# Editing a nanobody against a Sphingomonadaceae endonuclease domain-containing protein

The target was an endonuclease domain-containing protein from Sphingomonadaceae.

Target sequence: MRQNPTPPEAHLWYHLRAKRFEATKFRFQTVLGSYIVDFTSRTAMLAIEIDGDTHATQQDYDATRTSYLECEGFRVLRFTNSDVMTNLDAVLTTIANAISERRK

Starting nanobody, numbered sequentially rather than by an antibody scheme: QLQLVESGGGLVQAGGSMRLSCAASGTIINYLMGWHRQAPGKQRELVARIADDFTKYDDSVKGRFTISRDNTKNTVYLQMNSLKVEDTAVYYCAARNITITGGPGNDFDYWGQGTQVTVSS

Folding the sequences together gives this model.
């Protein structure tokens, strides 16, 4: 059962769901190992995380999680709540560029 | 800018063992580290990768090769056992900073110059 998305998660998910973005399938809240990842695409091998604005206080926690995902072959992209809510065009551009680079 | 220097390559008989080392010019803690190899006339291929304590291996080397690292020496190792003639290649150490969001390419950012491993029958 999926958890209710936060407002930033819902905002981004609206643009990614149903292959709307770059003809790429994304899933919301995917289980990978011991982690639940906000957004994933297995065709692009991307993992997208929306973190709170207190990134510095969670750095060691995020490092282990990122290491696992990267070692499994995912490129991890991280955005803040503010990035998504106030600068969505830049977020989407970053994701589009990552999709393009992963498709070679 | 991270610099990587491989060592430990050479000539070895099939069935033998060899350990490669990759010395980094700075901390490797926040990096995905990997070993790739390229045999003559073939494309470069990933052999093994490590981030934190997580490892992944190409199927052709599973059970024979072990990647490890020593963060205090900023060094990554590849222990190669039960070597076969088809393991003959130039072996490259590679690194990518995993704390940088949206970095370029799908590939590792930093590469060593390579060390030759030759397995004779």

All structures and binding effects here were predicted by computer, not measured in a lab.

## 1. Thr101→Val/Gly103→Arg/Gly105→Ser

Carrying Thr101→Val/Gly103→Arg/Gly105→Ser in CDR3, the binder was predicted to bind about as well as the starting design, which remained the running best. Val101 lay against the target's Val76 and Arg78. Position 103 lost its backbone hydrogen bond to target Arg75, but binder Gly102 picked one up, while Ser105 traded a bond to target Glu101 for contact with Gly73. Gains and losses may have cancelled.

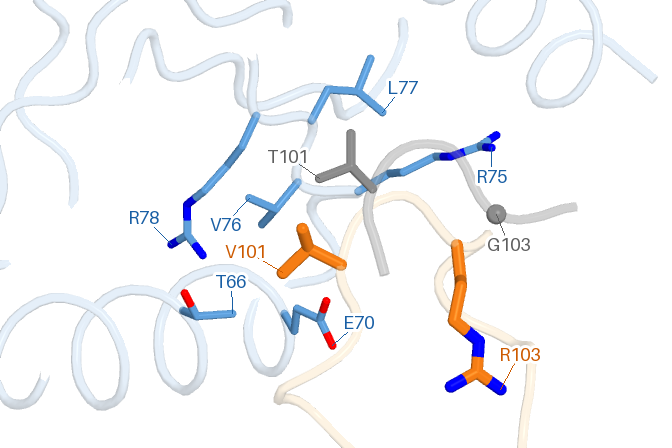
Thr101→Val/Gly103→Arg near target Arg75, Val76, Leu77 and Arg78, with old side chains gray, new ones orange and target residues blue. In every panel, a dashed line is a polar contact in that particular model; some don't hold up in repeat predictions, and the text doesn't count them.

## 2. Ala51→Asn/Gly103→Lys/Asn106→Glu

Judged against the running best, the Ala51→Asn/Gly103→Lys/Asn106→Glu candidate's modelled hold was far looser. Ala51 in CDR2 had rested against Ser67 on a target helix, where a larger side chain might not fit. The new complex could not be placed reliably, though, and no single edit could be blamed.

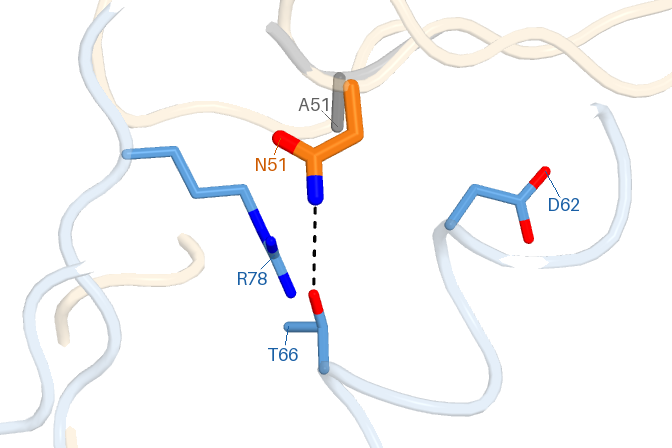
Ala51→Asn, with the old binder laid onto the new pose near target Asp62, Thr66 and Arg78.

## 3. Asn106→Gly

Predicted affinity for the Asn106→Gly candidate stayed about the same. This CDR3 asparagine had only grazed target Arg75, whereas glycine hydrogen-bonded to it through the backbone. The side chain seemed dispensable, but the edit was not kept.

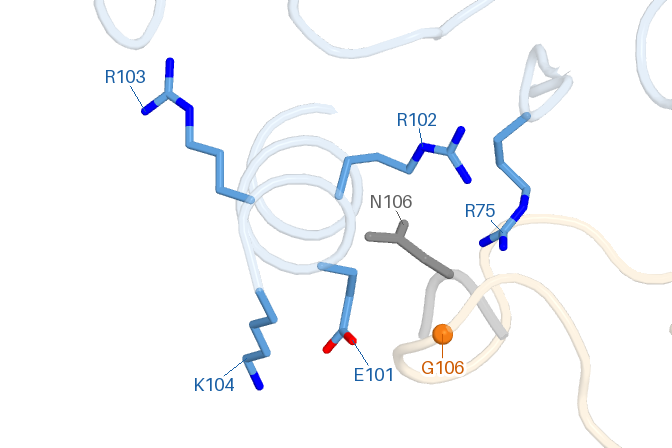
Asn106→Gly beside target Arg75, Glu101 and Arg102.

## 4. Arg49→Glu

With Arg49→Glu, binding was expected to be severely compromised. Arg49 in CDR2 had leaned on target Cys71 and hydrogen-bonded to its backbone, and without it no convincing complex emerged. Glutamate is shorter, cannot donate that bond, and would bring negative charge near the target's Glu70 and Glu72, any of which could explain the loss.

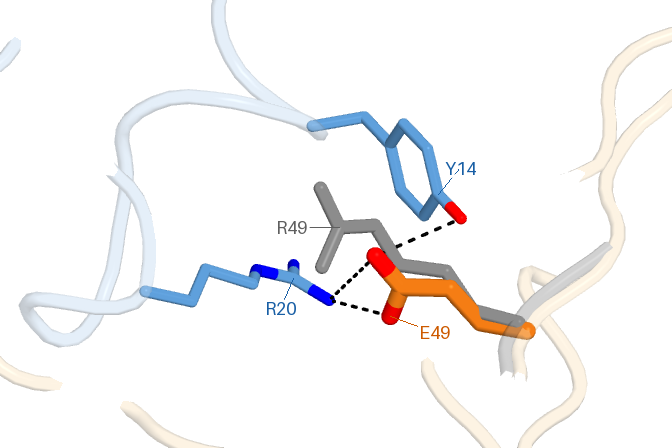
Arg49→Glu, with the old binder superimposed on the new pose near target Tyr14 and Arg20.

## 5. Gly102→Asn

Carrying Gly102→Asn, the nanobody was predicted to be a stronger binder, and it became the running best. The CDR3 glycine had merely brushed target Leu77 and Thr94. Asparagine packed against Thr94 and hydrogen-bonded to the backbone of target Arg78. An amide suits the exposed backbone of a strand, so it plausibly helped anchor the loop.

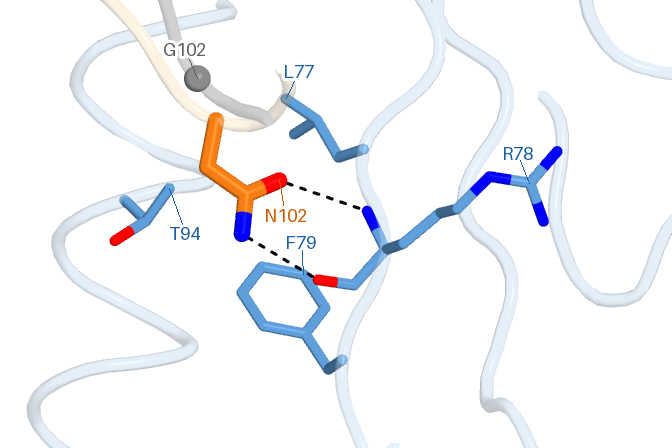
Gly102→Asn among target Leu77, Arg78, Phe79 and Thr94.

## 6. Asn106→Ala

Against the new running best, the Asn106→Ala candidate's computed hold was neither firmer nor looser. By now, binder Asn106 was hydrogen-bonding to target Glu101 and Arg102. Alanine exchanged those bonds for a backbone bond to target Arg75, and binder Asp107 gained a salt bridge to Arg102, apparently an even trade.

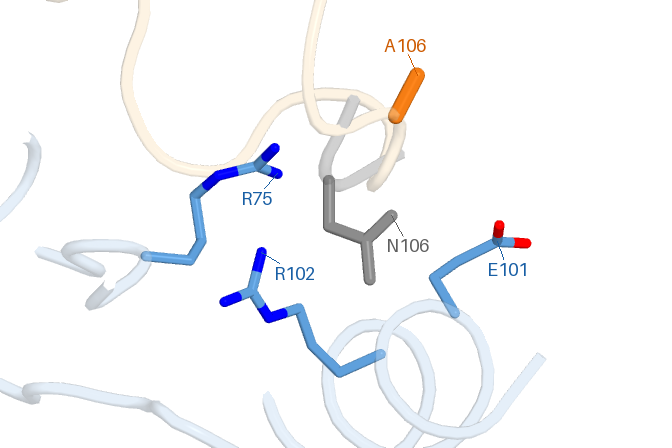
Asn106→Ala with target Arg75, Glu101 and Arg102.

## 7. Gly105→Ser

Predicted affinity for the Gly105→Ser candidate held level. The position's backbone hydrogen bond moved from target Arg75 to Glu101, while binder Asn106 settled against Arg75. This stretch of CDR3 seemed able to switch partners at little cost.

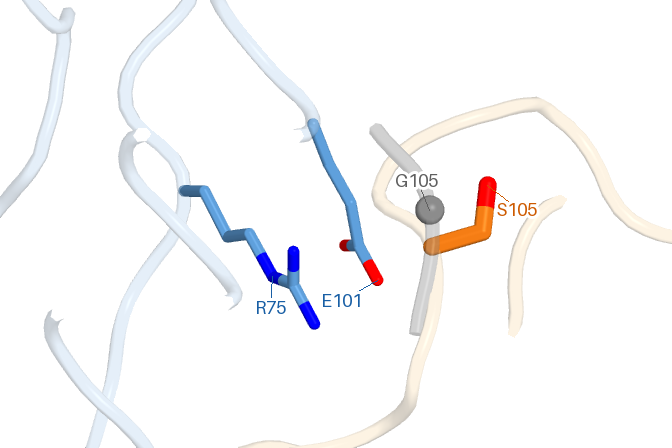
Gly105→Ser beside target Arg75 and Glu101.

## 8. Arg49→Lys/Asp52→Phe/Phe54→Thr

Making Arg49→Lys/Asp52→Phe/Phe54→Thr in CDR2 was predicted to impair binding badly, and gave no dependable pose. Binder Phe54 had covered Thr64, Ser67, Tyr68 and Cys71 on the target helix, Arg49 had bonded to the backbone of target Cys71 and Glu72, and Asp52 had sat at the margin. Threonine lacks the ring's broad surface, and lysine keeps arginine's charge without its hydrogen-bonding geometry, but the edits' effects could not be separated.

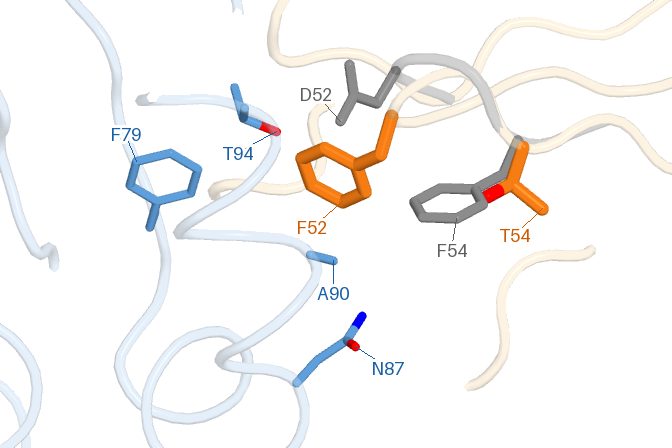
Asp52→Phe/Phe54→Thr, with the old binder overlaid on the new pose near target Phe79, Asn87, Ala90 and Thr94.

## 9. Gly105→Tyr

Carrying Gly105→Tyr, the binder was predicted to match the running best. The ring lay against target Arg75, Leu77, Ala98 and Glu101, and binder Asp107 paired with target Arg102. However, binder Thr101 let go of target Arg78, and the backbone bond to Arg75 passed from binder Gly103 to Asn106. Rearranging the loop may have offset the extra packing.

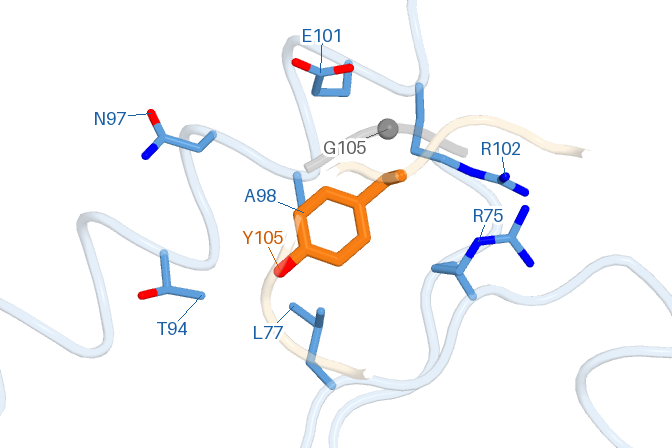
Gly105→Tyr among target Arg75, Leu77, Ala98 and Glu101.

## 10. Arg49→Leu/Thr101→Arg/Asn106→Leu

Next to the running best, the Arg49→Leu/Thr101→Arg/Asn106→Leu candidate's predicted grip was much weaker. Leucine could not reproduce the side-chain hydrogen bonds of binder Arg49 or Asn106, and Arg101 put positive charge where threonine had touched target Arg78. With no trustworthy pose, these remained possible causes, although the loss of Arg49 echoed candidates 4 and 8.

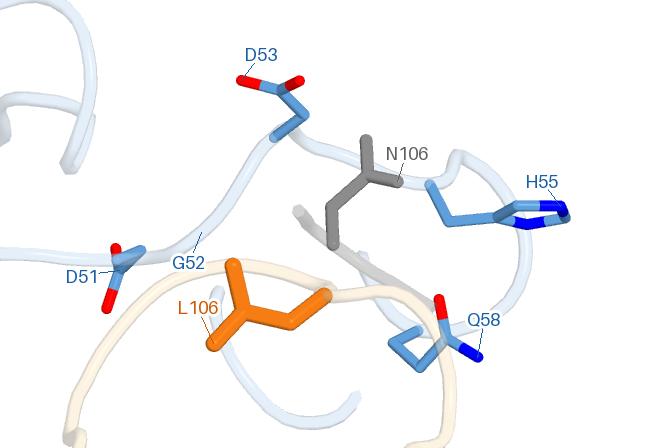
Asn106→Leu, with the old binder laid onto the new pose near target Asp51, Asp53, His55 and Gln58.

## 11. Asn106→Gln

Computed affinity for the Asn106→Gln candidate hardly moved. The longer amide gave up asparagine's bonds to target Glu101 and Arg102 and found no lasting partner. Binder Asp107 again formed a salt bridge with Arg102, perhaps compensating.

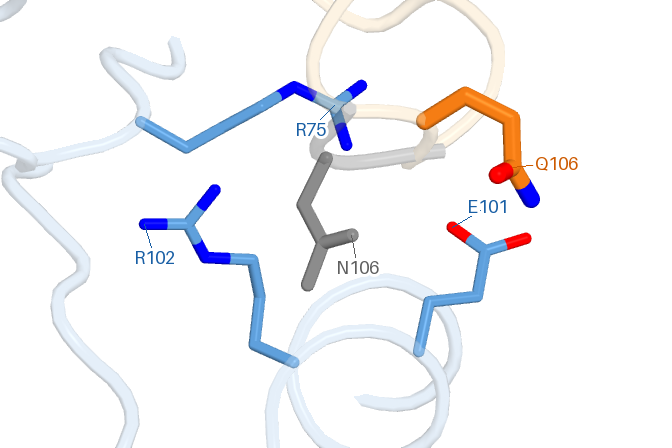
Asn106→Gln near target Arg75, Glu101 and Arg102.

## 12. Asp53→Lys/Gly103→Ser/Asn106→Ala

With Asp53→Lys/Gly103→Ser/Asn106→Ala, binding was expected to improve, and all three edits joined Asn102 in the running best. Position 53 in CDR2 had no stable target contact before or after, and Ser103 kept glycine's backbone bond to target Arg75. Ala106 also bonded to Arg75, and binder Asp107 paired with target Arg102, but both had happened without benefit in candidate 6. The contacts therefore did not explain the gain.

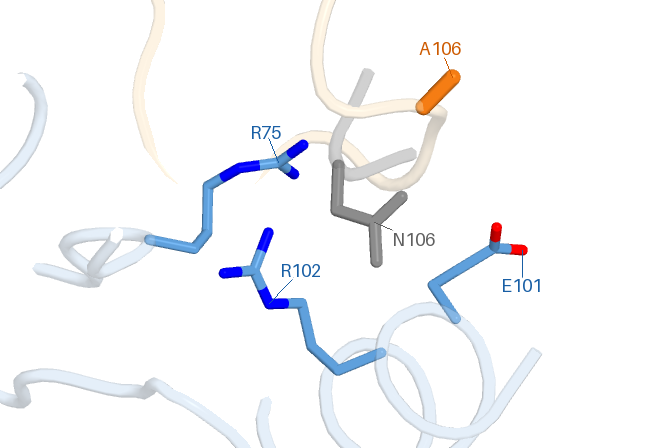
Asn106→Ala alongside target Arg75, Glu101 and Arg102.

## 13. Thr101→Asp

Carrying Thr101→Asp, the nanobody was predicted to bind no differently from the updated running best. Threonine had only skimmed target Arg78, while aspartate packed against it and formed a salt bridge. Surface ion pairs often barely repay the cost of shedding water, which may have applied here.

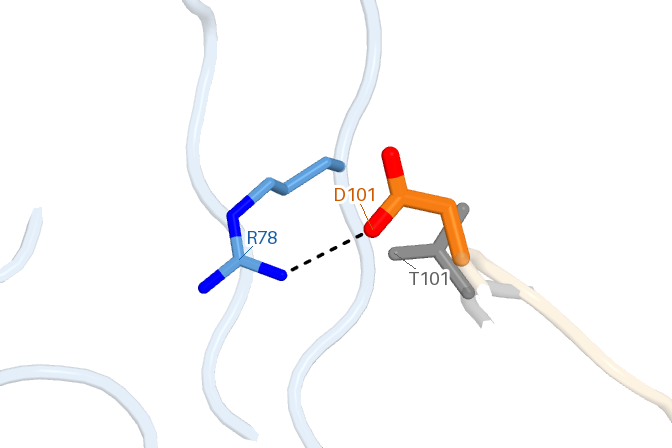
Thr101→Asp next to target Arg78.

## 14. Asn102→Gly/Ser103→Gly/Ala106→Asn

Judged against the running best, the Asn102→Gly/Ser103→Gly/Ala106→Asn candidate's modelled hold was looser. These reversions left Lys53 as the only change from the start. Position 102 lost its bond to target Arg78 and its packing against Leu77 and Thr94, while binder positions 103 and 105 lost their backbone bonds to target Arg75. That fitted an anchoring role for Asn102 without isolating it.

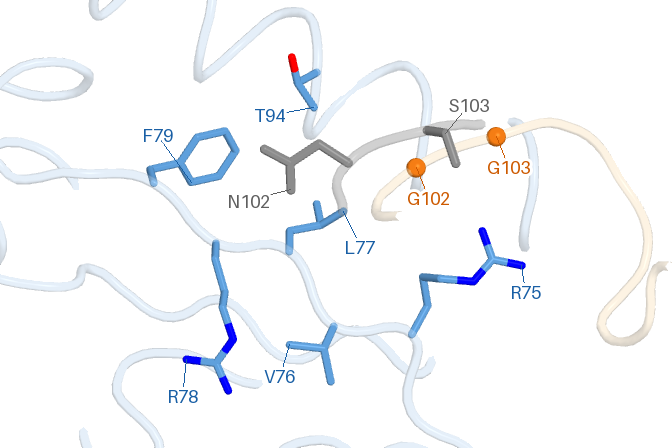
Asn102→Gly/Ser103→Gly beside target Arg75 through Phe79 and Thr94.

## 15. Gly105→Ser

Predicted affinity for Gly105→Ser stayed about the same on this background too. Binder positions 105 and 106 lost their backbone bonds to target Arg75, and binder Asp107 lost its salt bridge to target Arg102, suggesting that these contacts contributed little on balance.

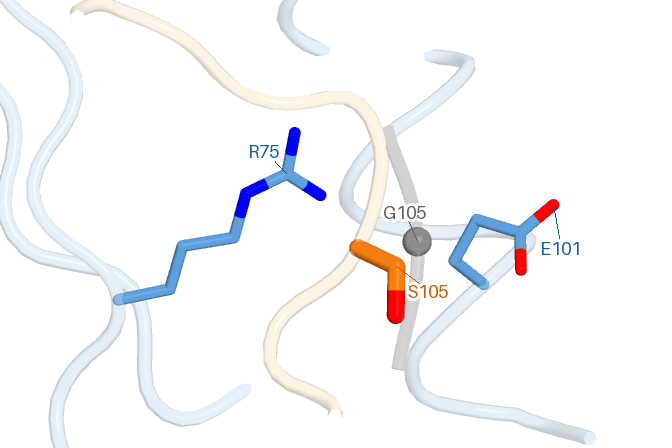
Gly105→Ser with target Arg75 and Glu101.

## 16. Asn102→Tyr

Making Asn102→Tyr was predicted to weaken binding. Tyrosine still touched target Leu77 and Thr94 and reached on to Asn97 and Ala98, hydrogen-bonding to their backbone, but it gave up the bond to Arg78. That particular link to the strand seemed worth more than broader contact with the helix.

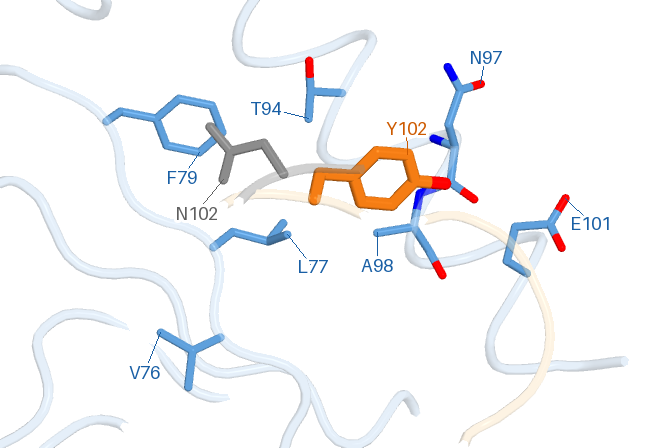
Asn102→Tyr among target Leu77, Thr94, Asn97 and Ala98.

## 17. Asp52→Tyr

Carrying Asp52→Tyr, the nanobody was modelled as a weaker binder than the running best. The CDR2 aspartate had scarcely reached target Thr64 and Ser67, whereas tyrosine rested against Thr64. These contacts offered no clear reason for the decline.

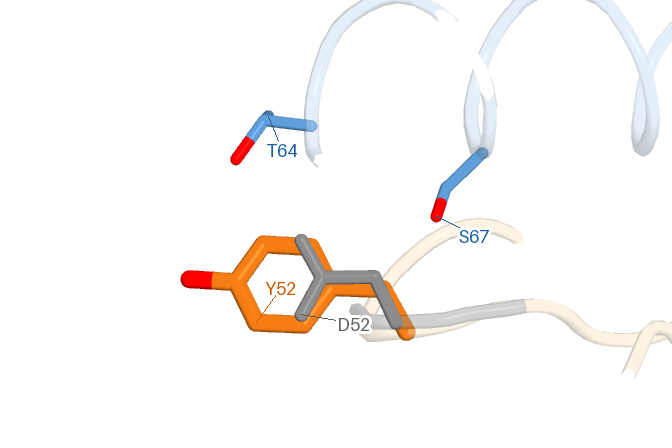
Asp52→Tyr near target Thr64 and Ser67.

## 18. Pro104→Val

Compared with the running best, the Pro104→Val candidate's predicted hold was firmer, and the edit was kept. Proline had made only glancing contact with target Glu101. Valine packed against both Ala98 and Glu101 on that helix, although binder Leu32 in CDR1 lost touch with target Cys71. A compact hydrophobic side chain probably suited this surface, and removing proline may also have relaxed CDR3.

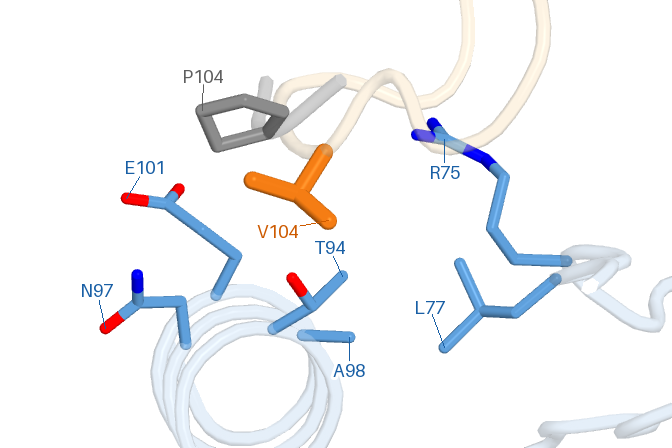
Pro104→Val near target Arg75, Leu77, Ala98 and Glu101.

## 19. Phe54→Asn/Asn102→Trp/Gly105→His

Predicted affinity for the Phe54→Asn/Asn102→Trp/Gly105→His candidate fell sharply, and its placement on the target became uncertain. It removed both the ring covering the target's Thr64 to Cys71 surface and the amide bonded to target Arg78. Those losses seemed likelier causes than binder His105, since that position had tolerated serine and tyrosine, but none was isolated.

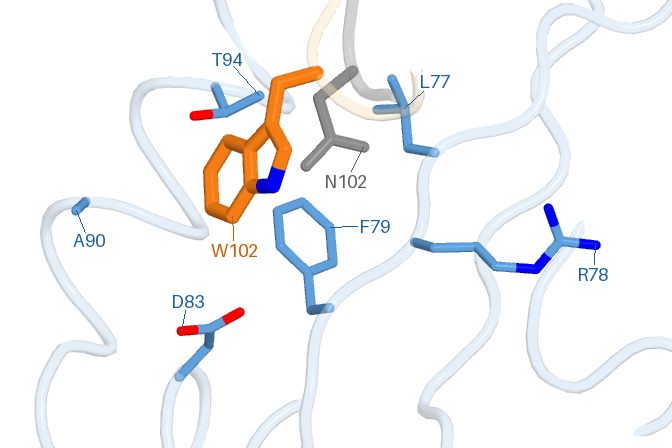
Asn102→Trp with target Leu77, Arg78, Phe79 and Thr94.

## The overall best and what this target wants

Candidate 18 was the overall best. It carried Asp53→Lys/Gly102→Asn/Gly103→Ser/Pro104→Val/Asn106→Ala and was predicted to bind far better than the start, with a confidently modelled interface.

Final sequence: QLQLVESGGGLVQAGGSMRLSCAASGTIINYLMGWHRQAPGKQRELVARIADKFTKYDDSVKGRFTISRDNTKNTVYLQMNSLKVEDTAVYYCAARNITITNSVGADFDYWGQGTQVTVSS

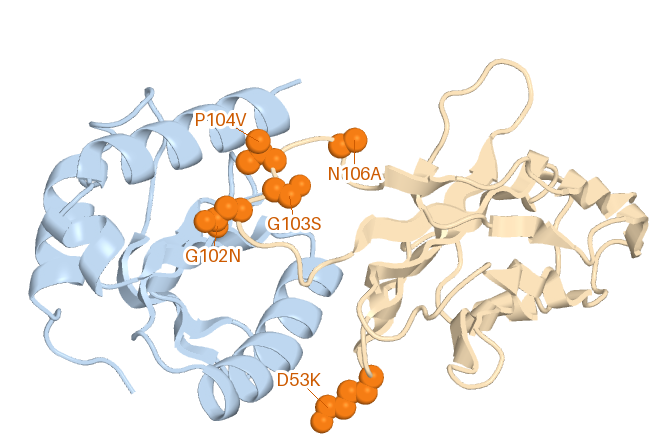
The final complex, with the target pale blue, the binder pale orange and side chains that differ from the start as orange spheres.

Along the target helix from Thr64 to Glu72, the predictions favored keeping the binder's original contacts: Arg49 bonding to the backbone, aromatic Phe54 covering the surface and small Ala51 against target Ser67. Of these, only Arg49 was edited alone. Binder Lys56 and Arg96 formed salt bridges with target Glu72 and Glu70, respectively, and binder Ile98 added packing, though these were never varied.

In CDR3, the predictions favored asparagine at 102 to reach the backbone of target Arg78, and a compact hydrophobic valine at 104 against target Ala98 and Glu101. Binder positions 103, 105 and 106 held target Arg75 through their backbones, and positions 101, 105 and 106 tolerated several side chains.

The predictions argued against replacing binder Arg49, putting tyrosine at 52 or 102, and combinations that removed Phe54. Extra packing or a new salt bridge did not reliably improve predicted binding.